# A nanobody against acetolactate synthase, mutation by mutation

The starting design is a nanobody that lies across strands, helices and the C-terminal tail of its target, acetolactate synthase from Gammaproteobacteria (possibly a single domain of it). All structures and binding effects described here are inferred by computation, not observed in experiments.

Target sequence: MTQHTLTIQATSRPELLERVLRITRHRGFMVKQFSMAHSEDCQSVDIEVTVDSERPISALYHQLDKLWDVNGVTILEQQQKQQISA

Starting nanobody: AVQLQASGGGFVQPGGSLRLSCAASGFTSRYGAMGWFRQAPGKEREFVSSIYSILSVTNYADSVKGRFTISRDNSKNTVYLQMNSLRAEDTATYYCAKIEHLKGSRTEYYWGQGTQVTVSS

Predicted structure:
Amino acid sequence: MTQHTLTIQATSRPELLERVLRITRHRGFMVKQFSMAHSEDCQSVDIEVTVDSERPISALYHQLDKLWDVNGVTILEQQQKQQISA
Amino acid sequence: AVQLQASGGGFVQPGGSLRLSCAASGFTSRYGAMGWFRQAPGKEREFVSSIYSILSVTNYADSVKGRFTISRDNSKNTVYLQMNSLRAEDTATYYCAKIEHLKGSRTEYYWGQGTQVTVSS
Repeated sequence: MTQHTLTIQATSRPELLERVLRITRHRGFMVKQFSMAHSEDCQSVDIEVTVDSERPISALYHQLDKLWDVNGVTILEQQQKQQISA
Repeated sequence: AVQLQASGGGFVQPGGSLRLSCAASGFTSRYGAMGWFRQAPGKEREFVSSIYSILSVTNYADSVKGRFTISRDNSKNTVYLQMNSLRAEDTATYYCAKIEHLKGSRTEYYWGQGTQVTVSS
């Protein structure tokens, strides 16, 4: 079991939370921690989800990235290692 | 126009502390992350820390964990980096950035001017 934390930036839609959790479960990821908040203008939502699985995190990442109301997904462990060329 | 203005750099002895600040303006959206990157001469710009604007989720490079703390003020237009237990290897130009994660594993950065941090005896 490997633990990963994702951040998800999405358009605020009623069904979004349910869809994210459903995809996460269907791909074999167990949710360990989940947080969500809307932006002040209520147009956007951030989700932080920590998951455990034996499957690679890329499987979940790509499924979430395909959602039309999701604007971006970040794997926090990979962000820690960023190098930026000029 | 998007503007990011970093300040608070300076000279400090090893073991010392500095606090950097970054004020942002011109953004129509208050979500995504703001963060700090640093670049020593002749090296690539590297990630230091980030904080997400809605949930305030923080992230740190391994080299600074436990020594640096990122935070936001209540306005959510300013982020800070408290740097403690500074070492010579922390010497660099520190850049504030707005970080936008996009579909297809794309990341866009909006950069501010850098502020110099020099850690030396």

Residues are numbered sequentially along each chain, not by an antibody scheme. The binder's CDR2 loop rests on the target's strands and reaches the helix at target residues Leu76 to Gln80. CDR3 hydrogen bonds around target Asp65, while framework residues hold the tail at target Gln82 and Ile84. Each variant is compared with its parent, the best design so far.

## 1. What does V57F do in CDR2?

V57F is predicted to bind worse. The parent's Val57 packs against target Thr7 and Glu48, whereas the variant cannot be placed reliably. An aromatic ring may be too bulky for this spot on the strands.

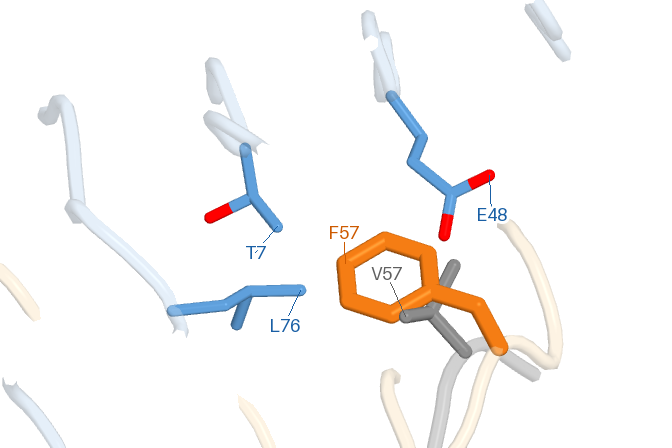
V57F, with the old side chain in gray, the new one in orange, and target Thr7, Glu48 and Leu76 in blue. Here and below, any dashes link polar atoms that lie close in one sampled model; the description keeps to bonds found in a majority of the models.

## 2. How does L55F compare with the parent?

L55F is predicted to bind far worse. Binder Leu55 spans two target strands, touching Ser35 to Ala37 and Asp46 to Glu48. No dependable complex emerges with phenylalanine, suggesting that shape matters here as well as hydrophobicity.

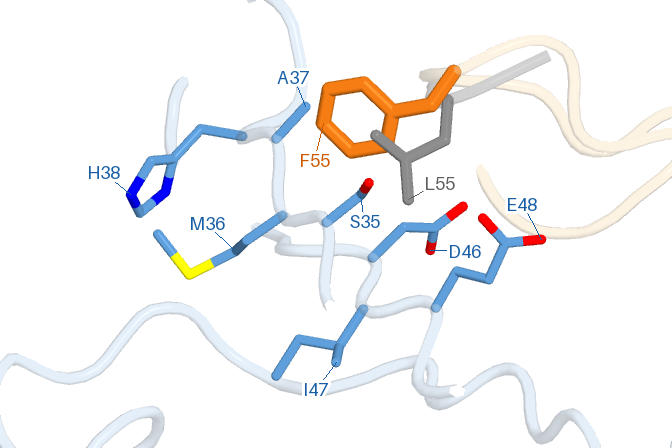
L55F overlaid on the parent's pose, beside target Ser35 to His38 and Asp46 to Glu48.

## 3. What follows from G32L in CDR1?

With G32L, the nanobody is predicted to bind much worse. Its Gly32 only grazes target Gln9, and the variant's placement is uncertain, so the contacts do not explain the loss.

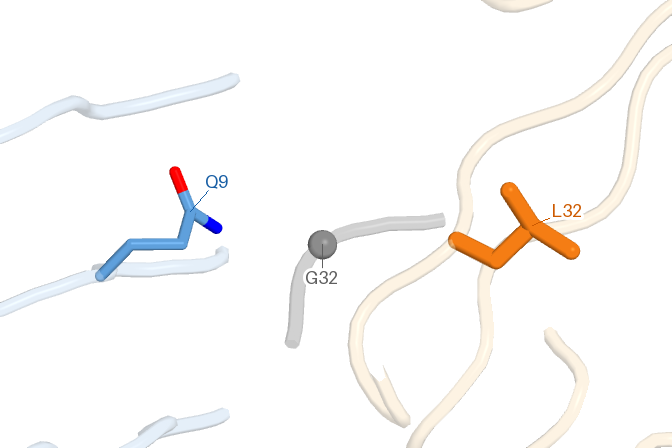
G32L next to target Gln9.

## 4. What is the effect of I54H?

The I54H variant is predicted to bind far worse. Binder Ile54 lies against target Ala37, His38, Ser39 and Asp46. Histidine gives no trustworthy arrangement, perhaps because a flat, polar ring cannot reproduce the packing of a branched aliphatic chain.

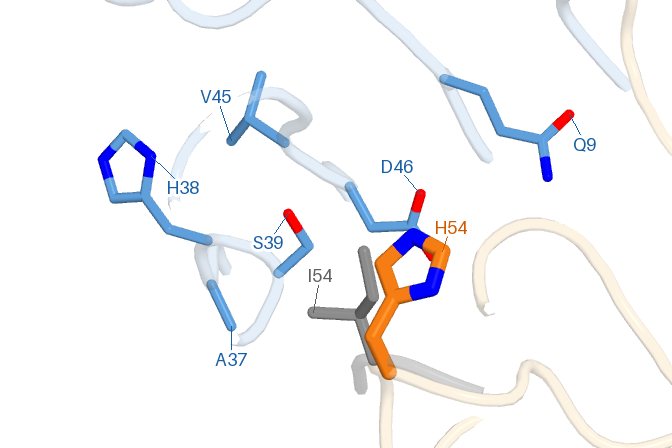
I54H superimposed on the parent's pose, near target Ala37, His38, Ser39 and Asp46.

## 5. How does Y52I fare?

Y52I is predicted to bind much worse than the parent. Binder Tyr52 touches target Thr7 and Leu76, and without it the binding mode is unresolved. Isoleucine lacks both the ring's reach and its hydroxyl, and either could matter.

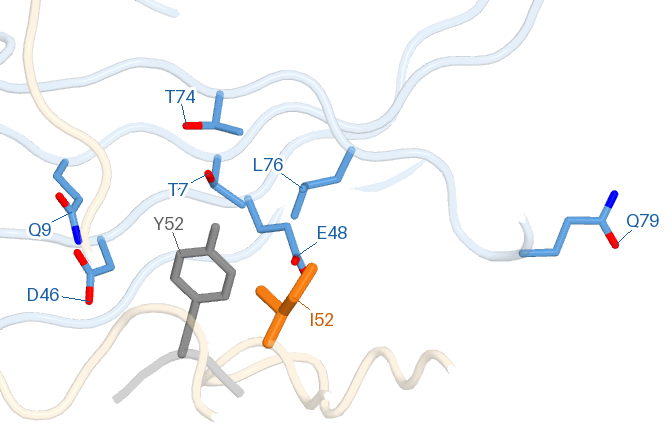
Y52I among target Thr7, Thr74, Leu76 and Gln79.

## 6. What happens when V57K adds a charge?

V57K is predicted to bind worse. Lysine could in principle pair with target Glu48, which binder Val57 touches along with Thr7, but no reliable model supports that salt bridge. Taken with V57F, this suggests a preference for a compact side chain.

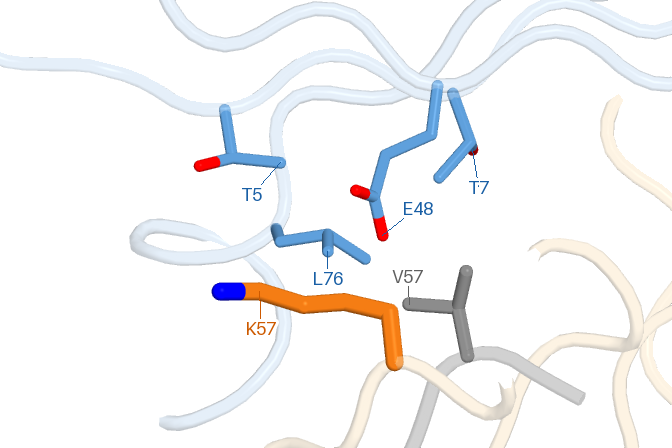
V57K with target Thr5, Thr7, Glu48 and Leu76.

## 7. What does G104S do in CDR3?

The nanobody carrying G104S is predicted to bind far worse. Its Gly104 makes a backbone hydrogen bond to target Asp65, while the serine variant finds no convincing fit. Glycine may allow a backbone shape or a close approach that a side chain hinders.

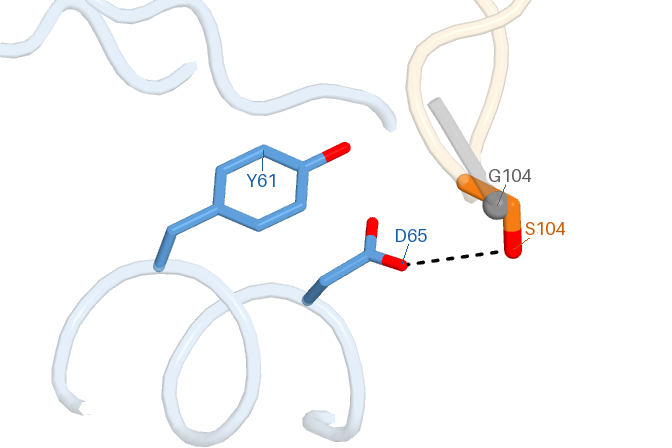
G104S beside target Tyr61 and Asp65.

## 8. How does the binder respond to G32Y?

G32Y is predicted to bind far worse. Binder Gly32 has only a glancing contact with target Gln9 to lose, and tyrosine's contacts cannot be assigned. Both leucine and tyrosine bring a large nonpolar surface, which may suit this part of CDR1 poorly.

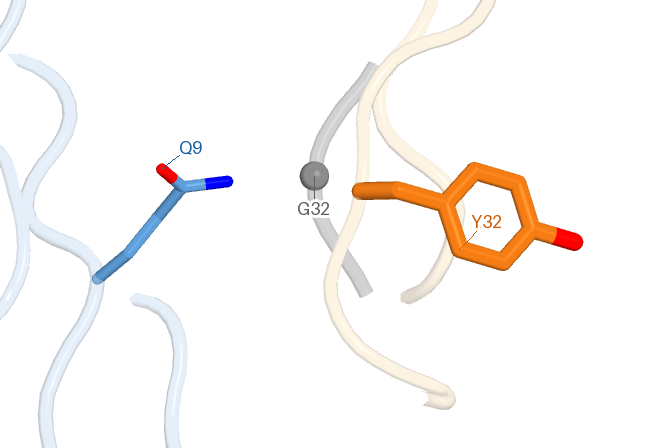
G32Y laid over the parent's pose, near target Gln9.

## 9. What comes of I99H?

I99H is predicted to bind much worse. Ile99, at the start of the binder's CDR3, hardly reaches target Gln79, and the variant has no well-defined position on the target. Direct contacts leave the result unexplained.

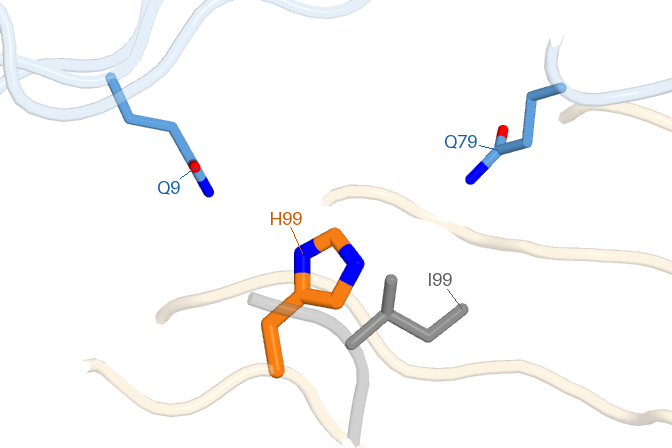
I99H overlaid on the parent's pose, with target Gln9 and Gln79.

## 10. And what of I99L?

I99L, too, is predicted to bind far worse. Leucine matches isoleucine in size and hydrophobicity, yet gives no credible complex. Since binder Ile99 merely brushes target Gln79, its branching close to the backbone may serve to support the nanobody's own loop.

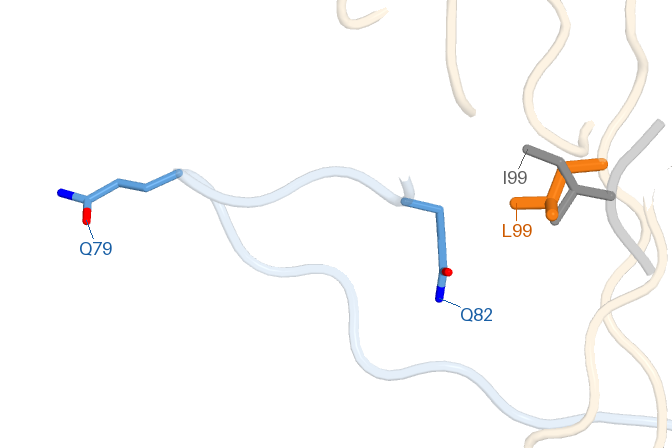
I99L near target Gln79 and Gln82.

## 11. How does G32N fare?

G32N is predicted to bind far better, and this variant becomes the parent. Where glycine grazed target Gln9, binder Asn32 makes no lasting target contact. Elsewhere, binder Glu44 gains a hydrogen bond to target Ser85, and binder Tyr52 loses its packing against target Thr7.

The benefit therefore seems indirect. A small polar amide might settle CDR1 in a way that leucine and tyrosine cannot, though the contacts do not establish this.

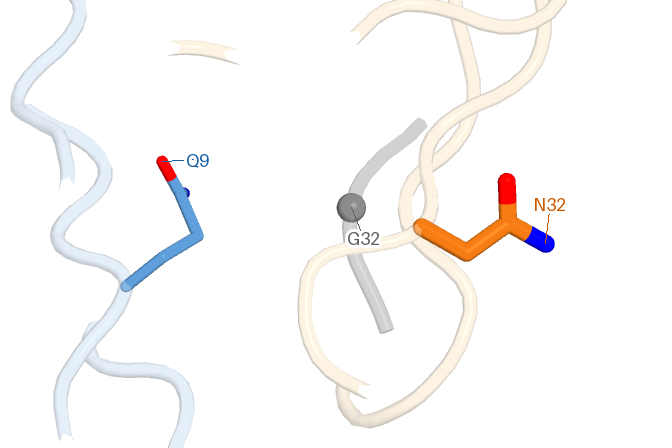
G32N next to target Gln9.

## 12. What is the effect of N59R?

Against the new parent, N59R is predicted to bind far worse. Binder Asn59 hydrogen bonds to target Gln79, Gln80 and the backbone of Leu76, and packs against Leu76 and Gln80. Arginine leaves the docking uncertain. It is longer and its side chain only donates hydrogen bonds, so it probably cannot rebuild the amide's network.

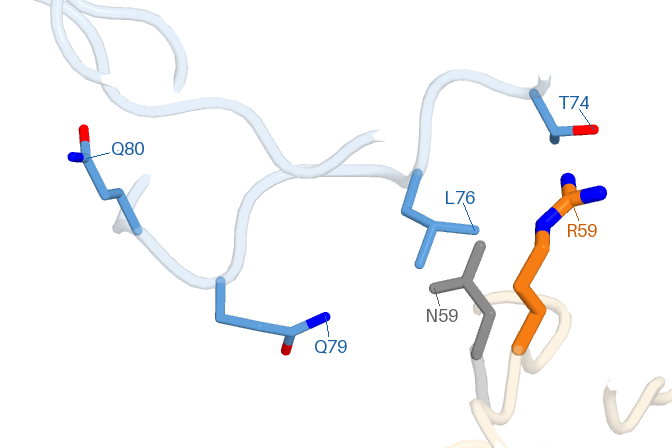
N59R facing target Thr74, Leu76, Gln79 and Gln80.

## 13. What happens when Y31F removes a hydroxyl?

Y31F is predicted to bind much worse. In this parent, Tyr31 packs against target Gln9, Ala10, Ser44 and Asn71, and hydrogen bonds to Thr11 and Asn71. Phenylalanine keeps the ring but cannot be positioned with confidence, which points to a role for the hydroxyl's polar contacts.

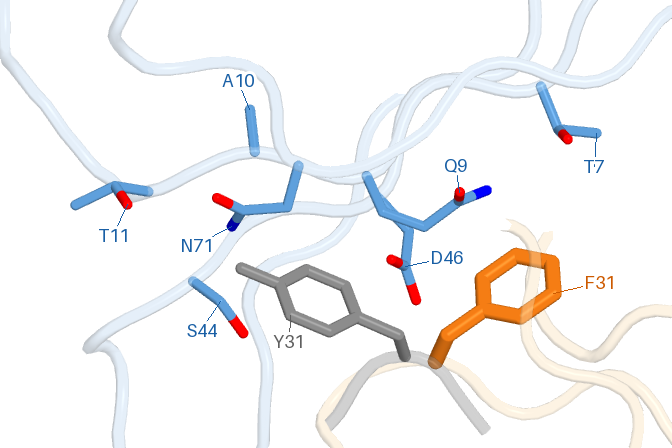
Y31F among target Gln9, Ala10, Thr11, Ser44 and Asn71.

## 14. What does L55R do on the strands?

With L55R, the design is predicted to bind far worse. Binder Leu55 still covers target Ser35 to Ala37 and Asp46 to Glu48, and arginine yields no reliable complex despite the two acidic residues there. As with L55F, the likely cost is the loss of leucine's close fit.

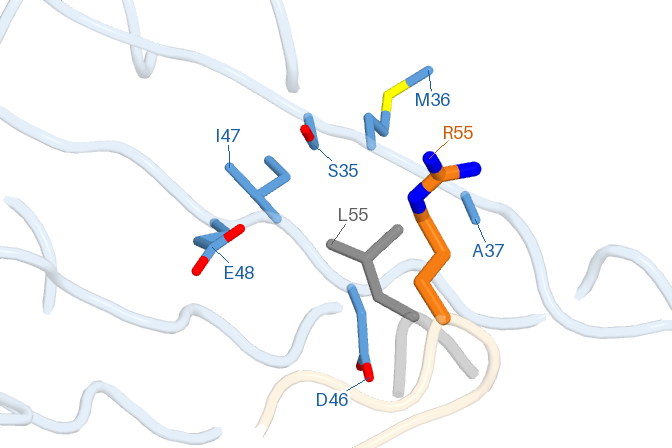
L55R superimposed on the parent's pose, beside target Ser35 to Ala37 and Asp46 to Glu48.

## 15. What follows from S53G in CDR2?

S53G is predicted to bind better and is carried forward with G32N. Serine and glycine alike only skim target Asp46, but their neighbors shift. Binder Tyr52 regains target Thr7, adds packing and a hydrogen bond with target Gln79, and leaves target Gln9. Binder Ile54 loses contact with target Ser44. Glycine's backbone freedom may let the loop seat Tyr52 more favorably.

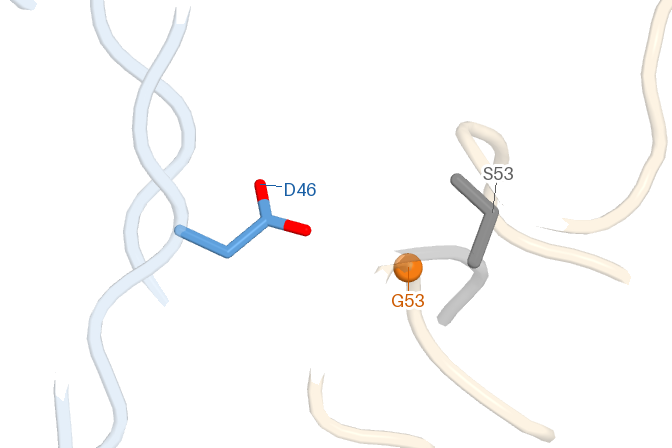
S53G beside target Asp46.

## 16. How does L55R behave alongside Gly53?

In this parent, L55R is again predicted to bind far worse. Binder Leu55 touches the same stretches of the two target strands, and the arginine variant once more lacks a clear placement. Any flexibility from Gly53 apparently does not make up for replacing leucine.

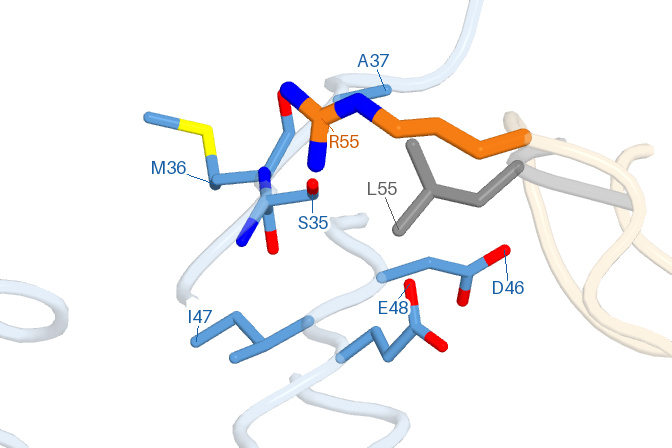
L55R laid over the parent's pose, with target Ser35 to Ala37 and Asp46 to Glu48.

## What does this target want from a binder?

The best design of the series carries G32N and S53G. It is predicted to bind far better than the starting design, with moderate confidence in the modelled interface.

Final nanobody: AVQLQASGGGFVQPGGSLRLSCAASGFTSRYNAMGWFRQAPGKEREFVSSIYGILSVTNYADSVKGRFTISRDNSKNTVYLQMNSLRAEDTATYYCAKIEHLKGSRTEYYWGQGTQVTVSS

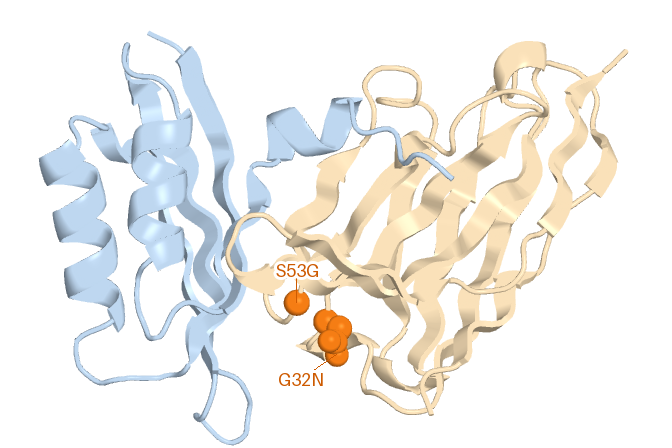
The final complex, with the target in pale blue, the binder in pale orange, and the G32N and S53G changes as orange spheres.

On the target's strands, the predictions favor closely fitting aliphatic side chains at binder Ile54, Leu55 and Val57, with the ring of Tyr52 alongside. Target Gln79 and Gln80 take polar partners: binder Asn59 hydrogen bonds to both, and Ser50 and Tyr52 to Gln79. In CDR3, glycine is preferred at 104, facing target Asp65.

Other modelled contacts go untested by mutation. Binder His101, Lys103 and Ser105 add hydrogen bonds, and Asp62 forms a salt bridge with target Lys81. Binder Phe37, Tyr109 and Trp111 surround target Ile84, while Arg45 and Phe47 pair with the tail's backbone.

Binder positions with little direct contact also count, with the predictions favoring asparagine at 32, glycine at 53 and isoleucine at 99. Tyrosine is preferred to phenylalanine at 31, although its partners vary and are target Ser39 and Glu40 in the final model.

The predictions argue against rings at binder positions 54, 55 and 57, long positive side chains at 55, 57 and 59, and large hydrophobic residues at 32. On these strands, a nearby acidic residue appears to be a poor reason to trade good packing for a positive charge.